The target was a C6 domain-containing protein from Mesorhabditis belari, possibly just one domain of it. Its site combined strands with loops bearing hydrophobic and charged side chains.

Target sequence: MAVAVETTAPCAQCSLDLPTVLTQLDSSYFVPFDNDNVIGYDVDGCAVRNLTCTSNRPNKIRPMIEFNNGTLGTLPGNLTTVTIQLVCNESGSWKMTLFGFTNQIDILSCFGDFSSIFP

Starting minibinder, 90 residues: DITRELLKEFKTKNDEGDLIEIKLYLLIREKTGKIMFEVEVIINGKSLKKIYAANEEAGLELLEEVKEVVEELPTIEDLFEFFGAPPFNN

The two are predicted to dock like this:
Amino acid sequence: MAVAVETTAPCAQCSLDLPTVLTQLDSSYFVPFDNDNVIGYDVDGCAVRNLTCTSNRPNKIRPMIEFNNGTLGTLPGNLTTVTIQLVCNESGSWKMTLFGFTNQIDILSCFGDFSSIFP
Amino acid sequence: DITRELLKEFKTKNDEGDLIEIKLYLLIREKTGKIMFEVEVIINGKSLKKIYAANEEAGLELLEEVKEVVEELPTIEDLFEFFGAPPFNN
């Protein structure tokens, strides 16, 4: 096991149980993210995490990731997937920078199940 | 401070008479001059969803995709389920 100081910075230690991910109980279009993992640490030792949302109807309708239940908008992918990157901060919160804006992300939704539209 | 310029819009009514508006905007962040594009979905005057794109071509493709989705959703309940999930507290 690692000794002491490496990866002990607060921004290395954000919970993977956050942000809250909405499920099919919240909308029939929502699915779990295909990938959700810490992919490394940045130069300050802060955890960097990727999440991928995939459409089950590739080439018909692209997947989308929605942030904070829509208050921070929605990001569509290519025809198959969309991947976002979150960075852990010193307060233990996951943040994302999109188009020059950095925001705390509290809620995520993966729009990926389009069977009801394209059976 | 963001400047928002309407580039294109599409309006339609479904069989129940609901008015659906889909609008494409150019957004300019005044401090940096950075731009992005936004497709807004409005149903019966209520803004339900804003979807972002990095360039105009992607925004136009997104507008057409949203039009197709709207055509596949015959009732107001279907439209709200896709575009307007109820808000939840953080």

All structures and outcomes here are predictions from modelled interfaces, not measurements.

At the start, the binder's fourth strand paired with the target's backbone at T74. Its first helix lay against target I61 and R62, its second helix met target Y29, and its middle strands faced target F99 and F101. Below, residues belong to the binder unless marked as the target's.

Trial 1 made A54L at a loop alanine resting on target F99. For this binder, the edit was predicted to help binding, and it was kept. The leucine only grazed target L98, but L27 and R29 gained contact with target F99, and M36 with target L98, suggesting a better fit of the neighbouring strands.

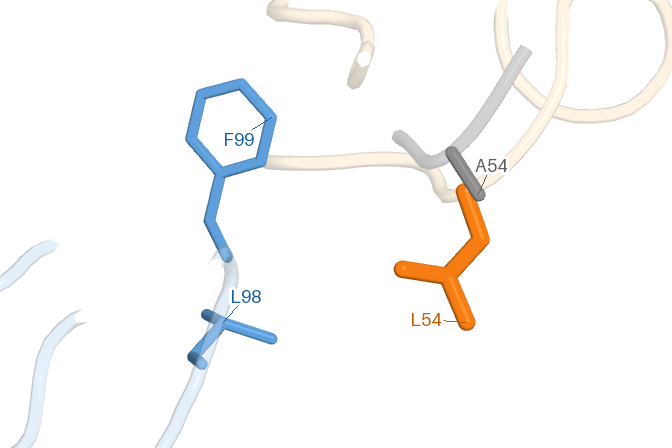
A54L beside target L98 and F99, with the old side chain gray, the new one orange and target residues blue. In every panel, a dashed line is a polar contact in that particular model; the text goes by what most predictions agree on, which may be fewer bonds.

Trial 2, K49T+E72Y, replaced a fourth-strand lysine salt-bridged to target E66 and a first-helix glutamate touching target I117 and F118. The computed strength of binding shrank sharply. The variant could not be placed reliably; losing the charge pair was one plausible cause.

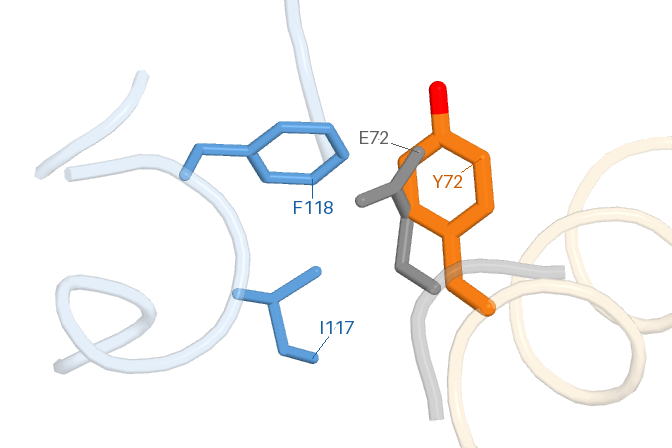
E72Y with target I117 and F118.

Trial 3, K49S+E65Y, changed the same lysine and a first-helix glutamate paired with target R62. Judged against the best design so far, the modelled hold was far looser. No dependable arrangement emerged, perhaps because neither replacement could form a salt bridge.

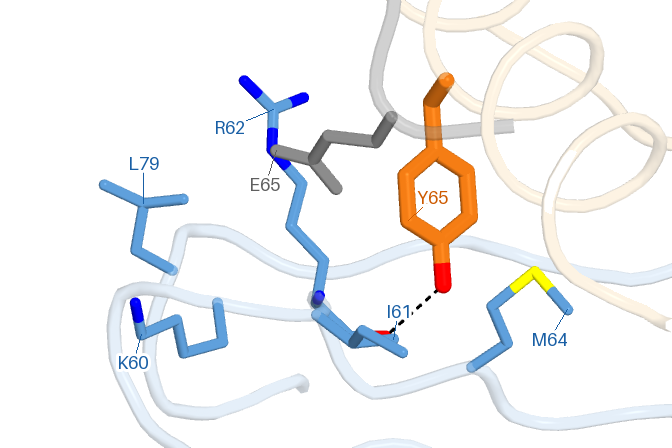
E65Y among target K60, I61, R62, M64 and L79.

Trial 4, K11T+V66M, altered first-strand and first-helix residues that had no consistent target contact. The pair was predicted to enhance affinity and was carried forward. T11 stayed clear of the target, while M66 brushed target I61 and V69 lost its contact there. These small shifts did not explain the gain.

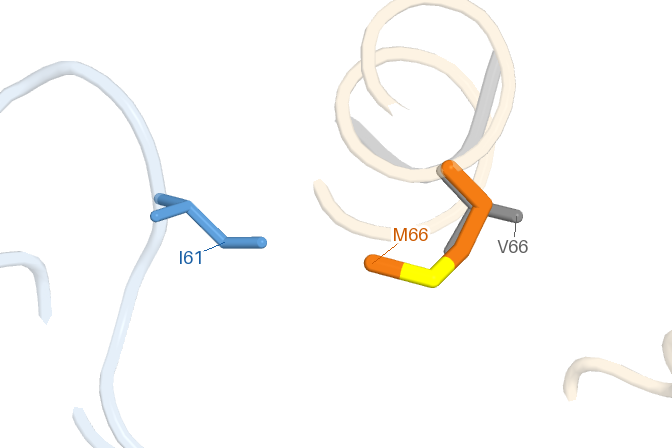
V66M next to target I61.

Trial 5 made Y52R+E65D. The fourth-strand tyrosine had covered target G73 and shared a backbone hydrogen bond with target T74, while E65 lay along target R62. Following these edits, the binder was expected to bind much less tightly. Both replacements kept their polar bonds but lost their packing, and K50 lost its backbone bond to target T74. Close fit probably mattered alongside charge.

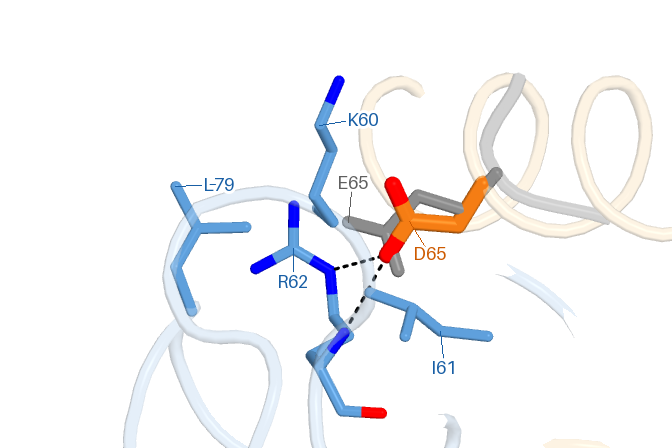
E65D with target K60, I61, R62 and L79.

Trial 6, I51V+M66E, changed a fourth-strand isoleucine nestled against target M64, T74 and P76, and the methionine near target I61. Set against the best design so far, its predicted binding was far inferior. Its placement was uncertain, but trimming one side chain and charging another may have spoiled a hydrophobic patch.

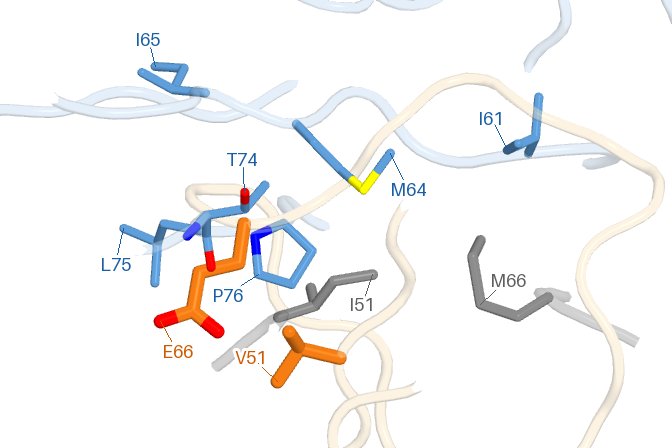
I51V+M66E laid onto the earlier design's pose, with target I61, M64, T74 and P76.

Trial 7 combined K50Q+L62Q+E65W+E72N. K50 had bonded to the backbone of target T74, first-helix L62 had touched target R62 and P76, and the glutamates had met target R62, I117 and F118. Together, the edits greatly hindered predicted binding. No trustworthy complex resulted, and the likely costs in packing and charge pairing could not be separated.

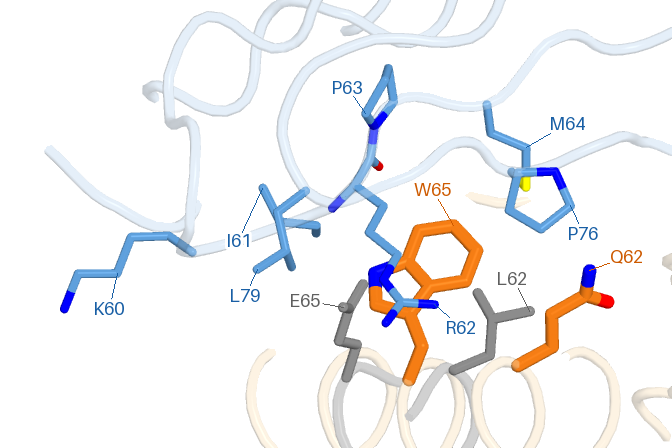
E65W and L62Q near target I61, R62, M64 and P76.

Trial 8 made I35V+M36E+L62Q+E81Y. On the third strand, I35 had skimmed target F99 and M36 had pressed against it; L62 had met target R62 and P76, and second-helix E81 target S28 and Y29. Predicted binding strength fell steeply. The model settled on no clear pose, possibly because polar groups had replaced hydrophobic ones facing the target's rings.

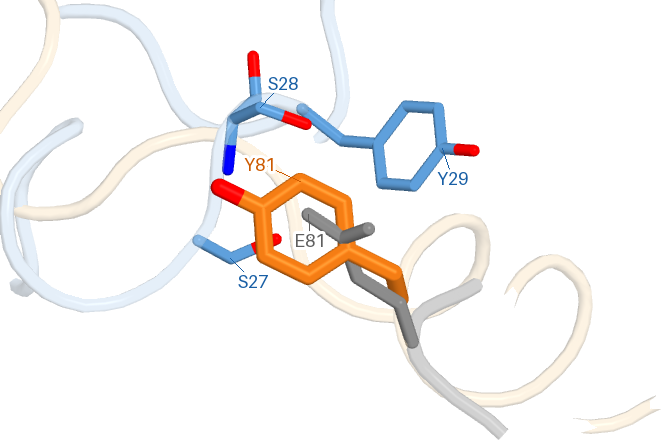
E81Y laid onto the earlier design's pose, with target S27, S28 and Y29.

Trial 9, I51W+L62D, changed two residues lying against target P76. The computed hold was much looser than that of the best design so far. The new contacts could not be read with confidence. Tryptophan may have been too bulky, and burying an aspartate is generally costly.

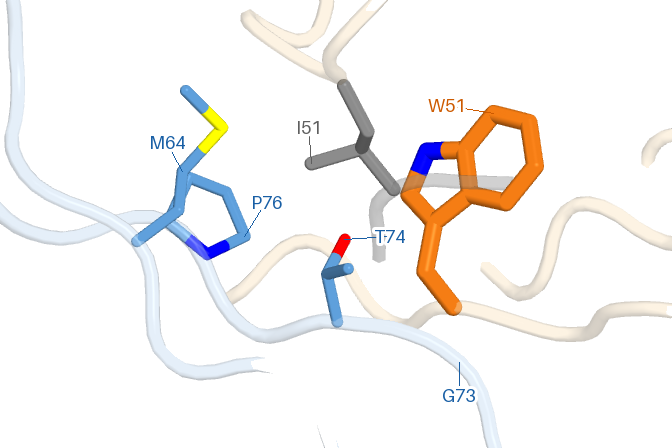
I51W with target M64, G73, T74 and P76.

Trial 10 made K34Y+L54Y+E68Q+L73G. Third-strand K34 had touched target F99, L54 had grazed target L98, first-helix E68 had met target K60 and F118, and loop residue L73 had rested on target I117. The set was predicted to be strongly affinity-reducing. Y34 reached target F99 and G100, and Y54 made only glancing contacts, while positions 68, 72 and 73 lost their packing. Releasing the target's I117 and F118 may have outweighed any gain.

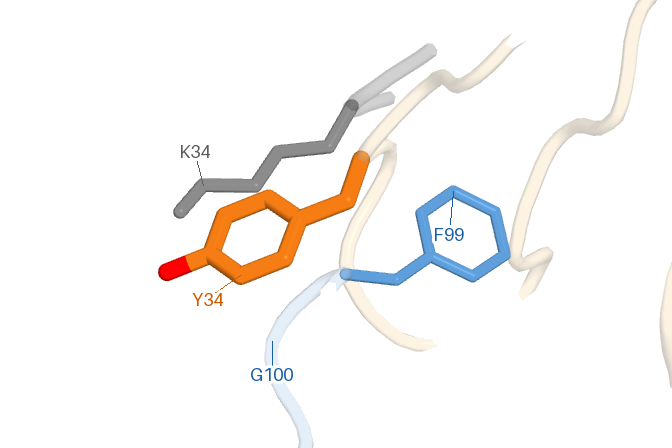
K34Y beside target F99 and G100.

Trial 11 made K49L alone, replacing the partner of target E66. Afterwards, the binder was expected to bind far less tightly. No reliable pose was found, suggesting that a hydrophobic chain could not stand in for lysine's positive charge.

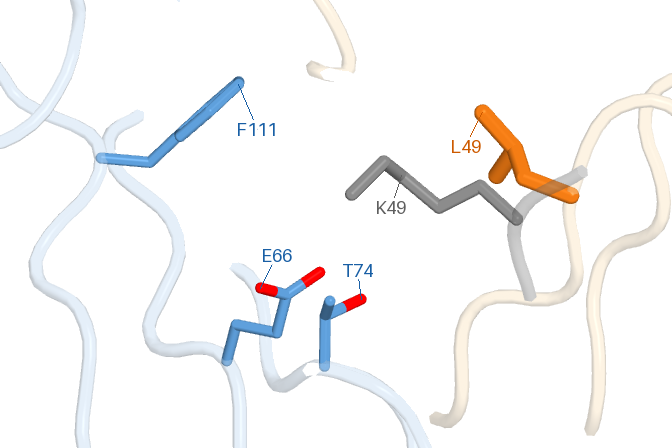
K49L with target E66, T74 and F111.

Trial 12, E68I, replaced the glutamate that formed a salt bridge with target K60 and leaned on target F118. Its computed binding was essentially indistinguishable from that of the best design so far, and it was not kept. Isoleucine preserved the packing without the bridge, so this charge pair appeared dispensable.

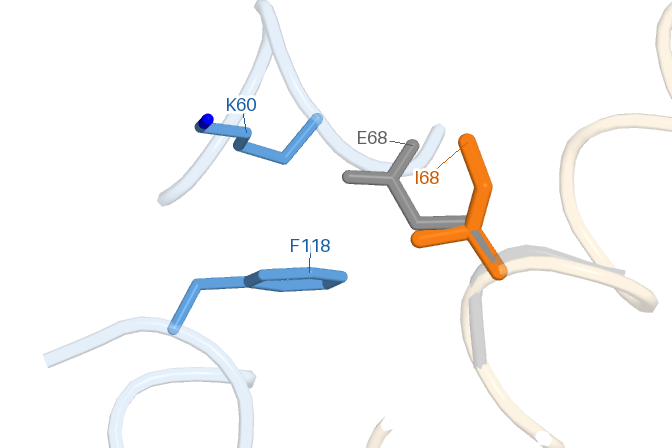
E68I with target K60 and F118.

Trial 13, K49N, again changed the lysine facing target E66. The edit was predicted to hinder binding severely. Asparagine hydrogen-bonded to target T74 instead, while E68 and E72 lost contact with target F118. Polarity without lysine's charge and reach was apparently insufficient.

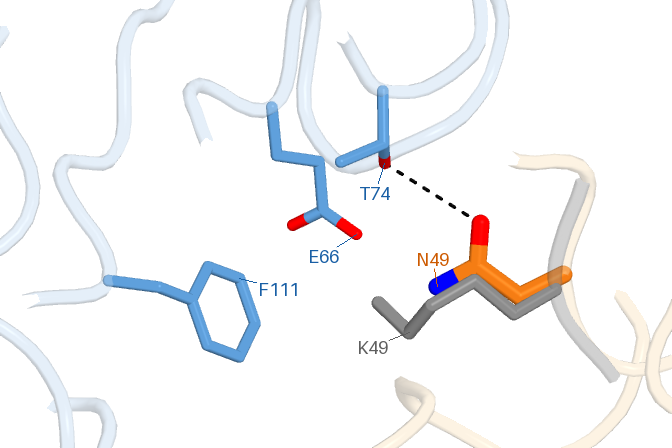
K49N with target E66, T74 and F111.

Trial 14, K50A+E65D, changed the partners of target T74 and R62. The modelled strength of binding shrank greatly. A50 retained the backbone bond; D65 retained the salt bridge but lost both its packing and its hydrogen bond to the arginine's backbone. As in trial 5, aspartate may have been too short, though neither trial isolated it.

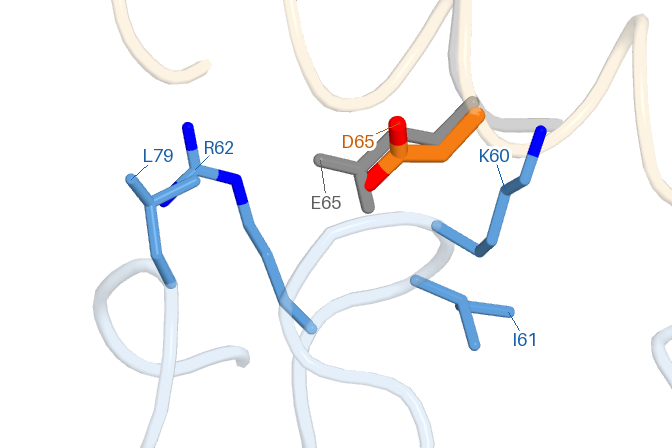
E65D among target K60, I61, R62 and L79.

Trial 15, A58L+L63A, changed two first-helix residues without lasting target contacts. The predicted hold was firmer, and this became the best design so far. L58 lay against target R62, A63 remained out of contact, and distant P86 gained contacts with target D26, F30 and N69. Leucine against arginine's hydrocarbon stem plausibly contributed, though the edits were only tested together.

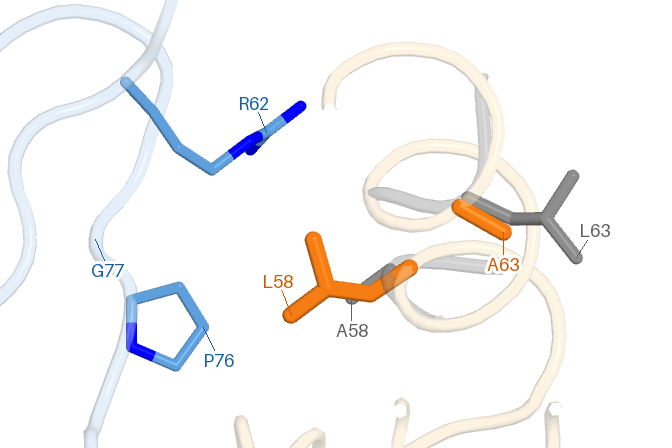
A58L+L63A with target R62, P76 and G77.

Trial 16, K34I, replaced a lysine that now only brushed target F99. It was computed to be about affinity-neutral and was set aside. Isoleucine sat more fully against the ring, apparently without enough benefit to register.

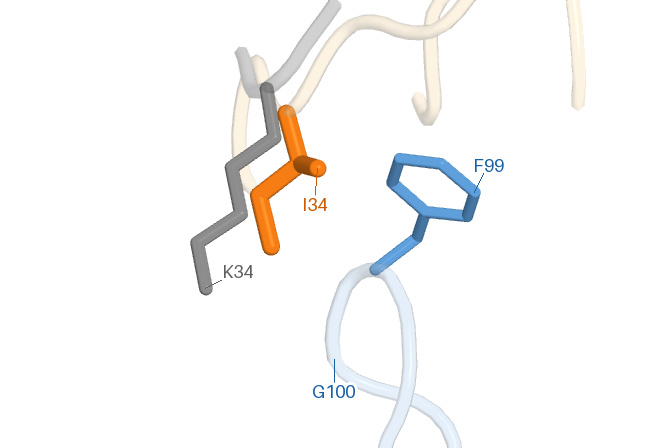
K34I beside target F99 and G100.

Trial 17 made R29N+M36F+L54P+P87L. Second-strand R29 had spanned target F99, G100 and F101, M36 had touched target F99, and the two loop residues had no steady partners. With these edits, the binder was expected to bind more tightly, and all were kept. N29 hydrogen-bonded to the backbone of target F99 and G100, F36 met target F99 and F101, P54 and Y52 joined in on target F99, and L87 reached target L22 and N69. Fuller enclosure of the aromatic loop was a likely reason, but no single edit could be credited.

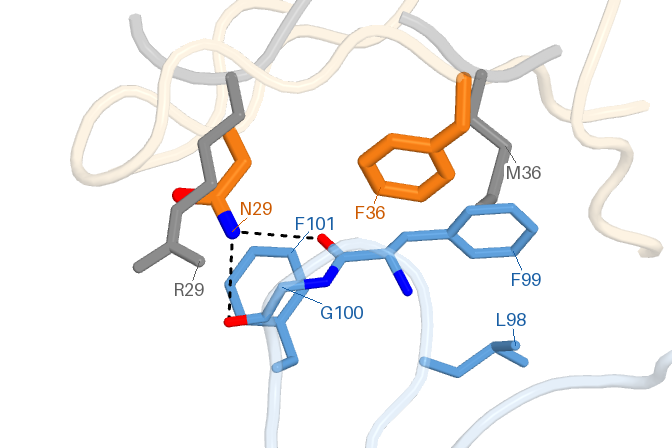
R29N and M36F with target L98, F99, G100 and F101.

Trial 18, K34I+L62V, changed the lysine grazing target F99 and G100 and the leucine on target P76. Compared with the best design so far, predicted binding was superior, and both edits were kept. I34 settled on target F99, V62 still met target P76, and M66 packed against target I61. Since K34I alone had been neutral earlier, the gain could have reflected valine, the pairing or the changed surroundings.

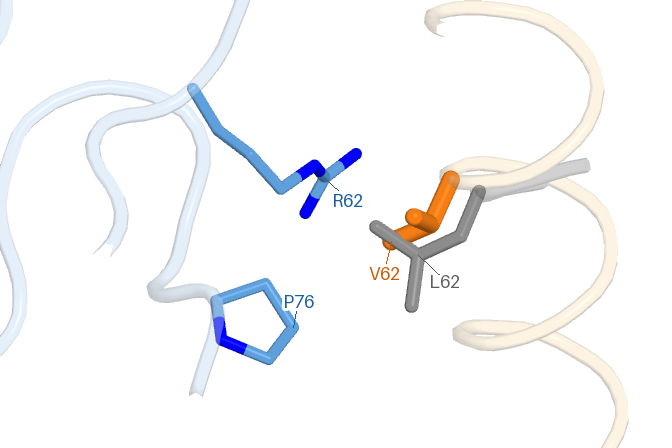
L62V with target R62 and P76.

That variant was the best overall, predicted to bind far better than the start. It carried K11T+R29N+K34I+M36F+A54P+A58L+L62V+L63A+V66M+P87L.

Final sequence: DITRELLKEFTTKNDEGDLIEIKLYLLINEKTGIIFFEVEVIINGKSLKKIYAPNEELGLEVAEEMKEVVEELPTIEDLFEFFGAPLFNN

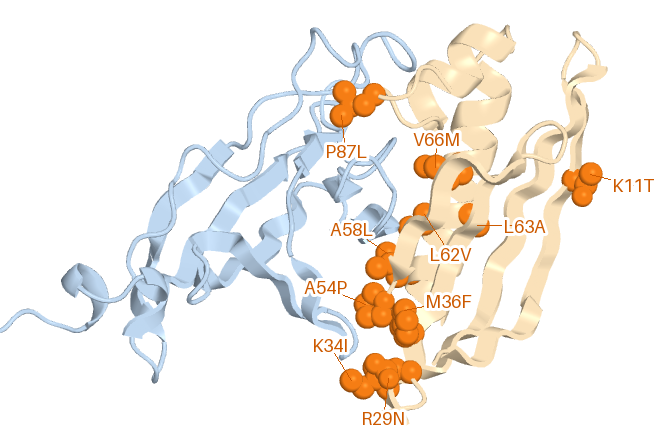
The whole final complex, with the target pale blue, the binder pale orange and side chains that differ from the start as orange spheres.

The predictions favored a binder whose fourth strand paired with target T74 through the backbones of K50 and Y52, with a medium-sized hydrophobic residue at 51 and lysine at 49 facing target E66. That lysine had the clearest support, since replacing it alone was very costly. Glutamate at 65 seemed to suit target R62 in both charge and length, although it was only ever changed alongside other residues. The charge at 68, by contrast, appeared optional.

Around these anchors, the models favored nonpolar side chains at 34, 36 and 54 against the target's F99 loop, with a hydrogen-bonding residue at 29, and at 58, 62 and 66 against target R62, P76 and I61. F82, never edited, sat in a hydrophobic cluster, E81 engaged target S28 and Y29, and E72 and L73 covered target I117. The predictions argued against neutral residues at 49 and, more tentatively because the edits came in groups, against resizing 51, replacing E65, putting polar or acidic groups at 36, 62 or 66, or stripping the packing from target I117 and F118.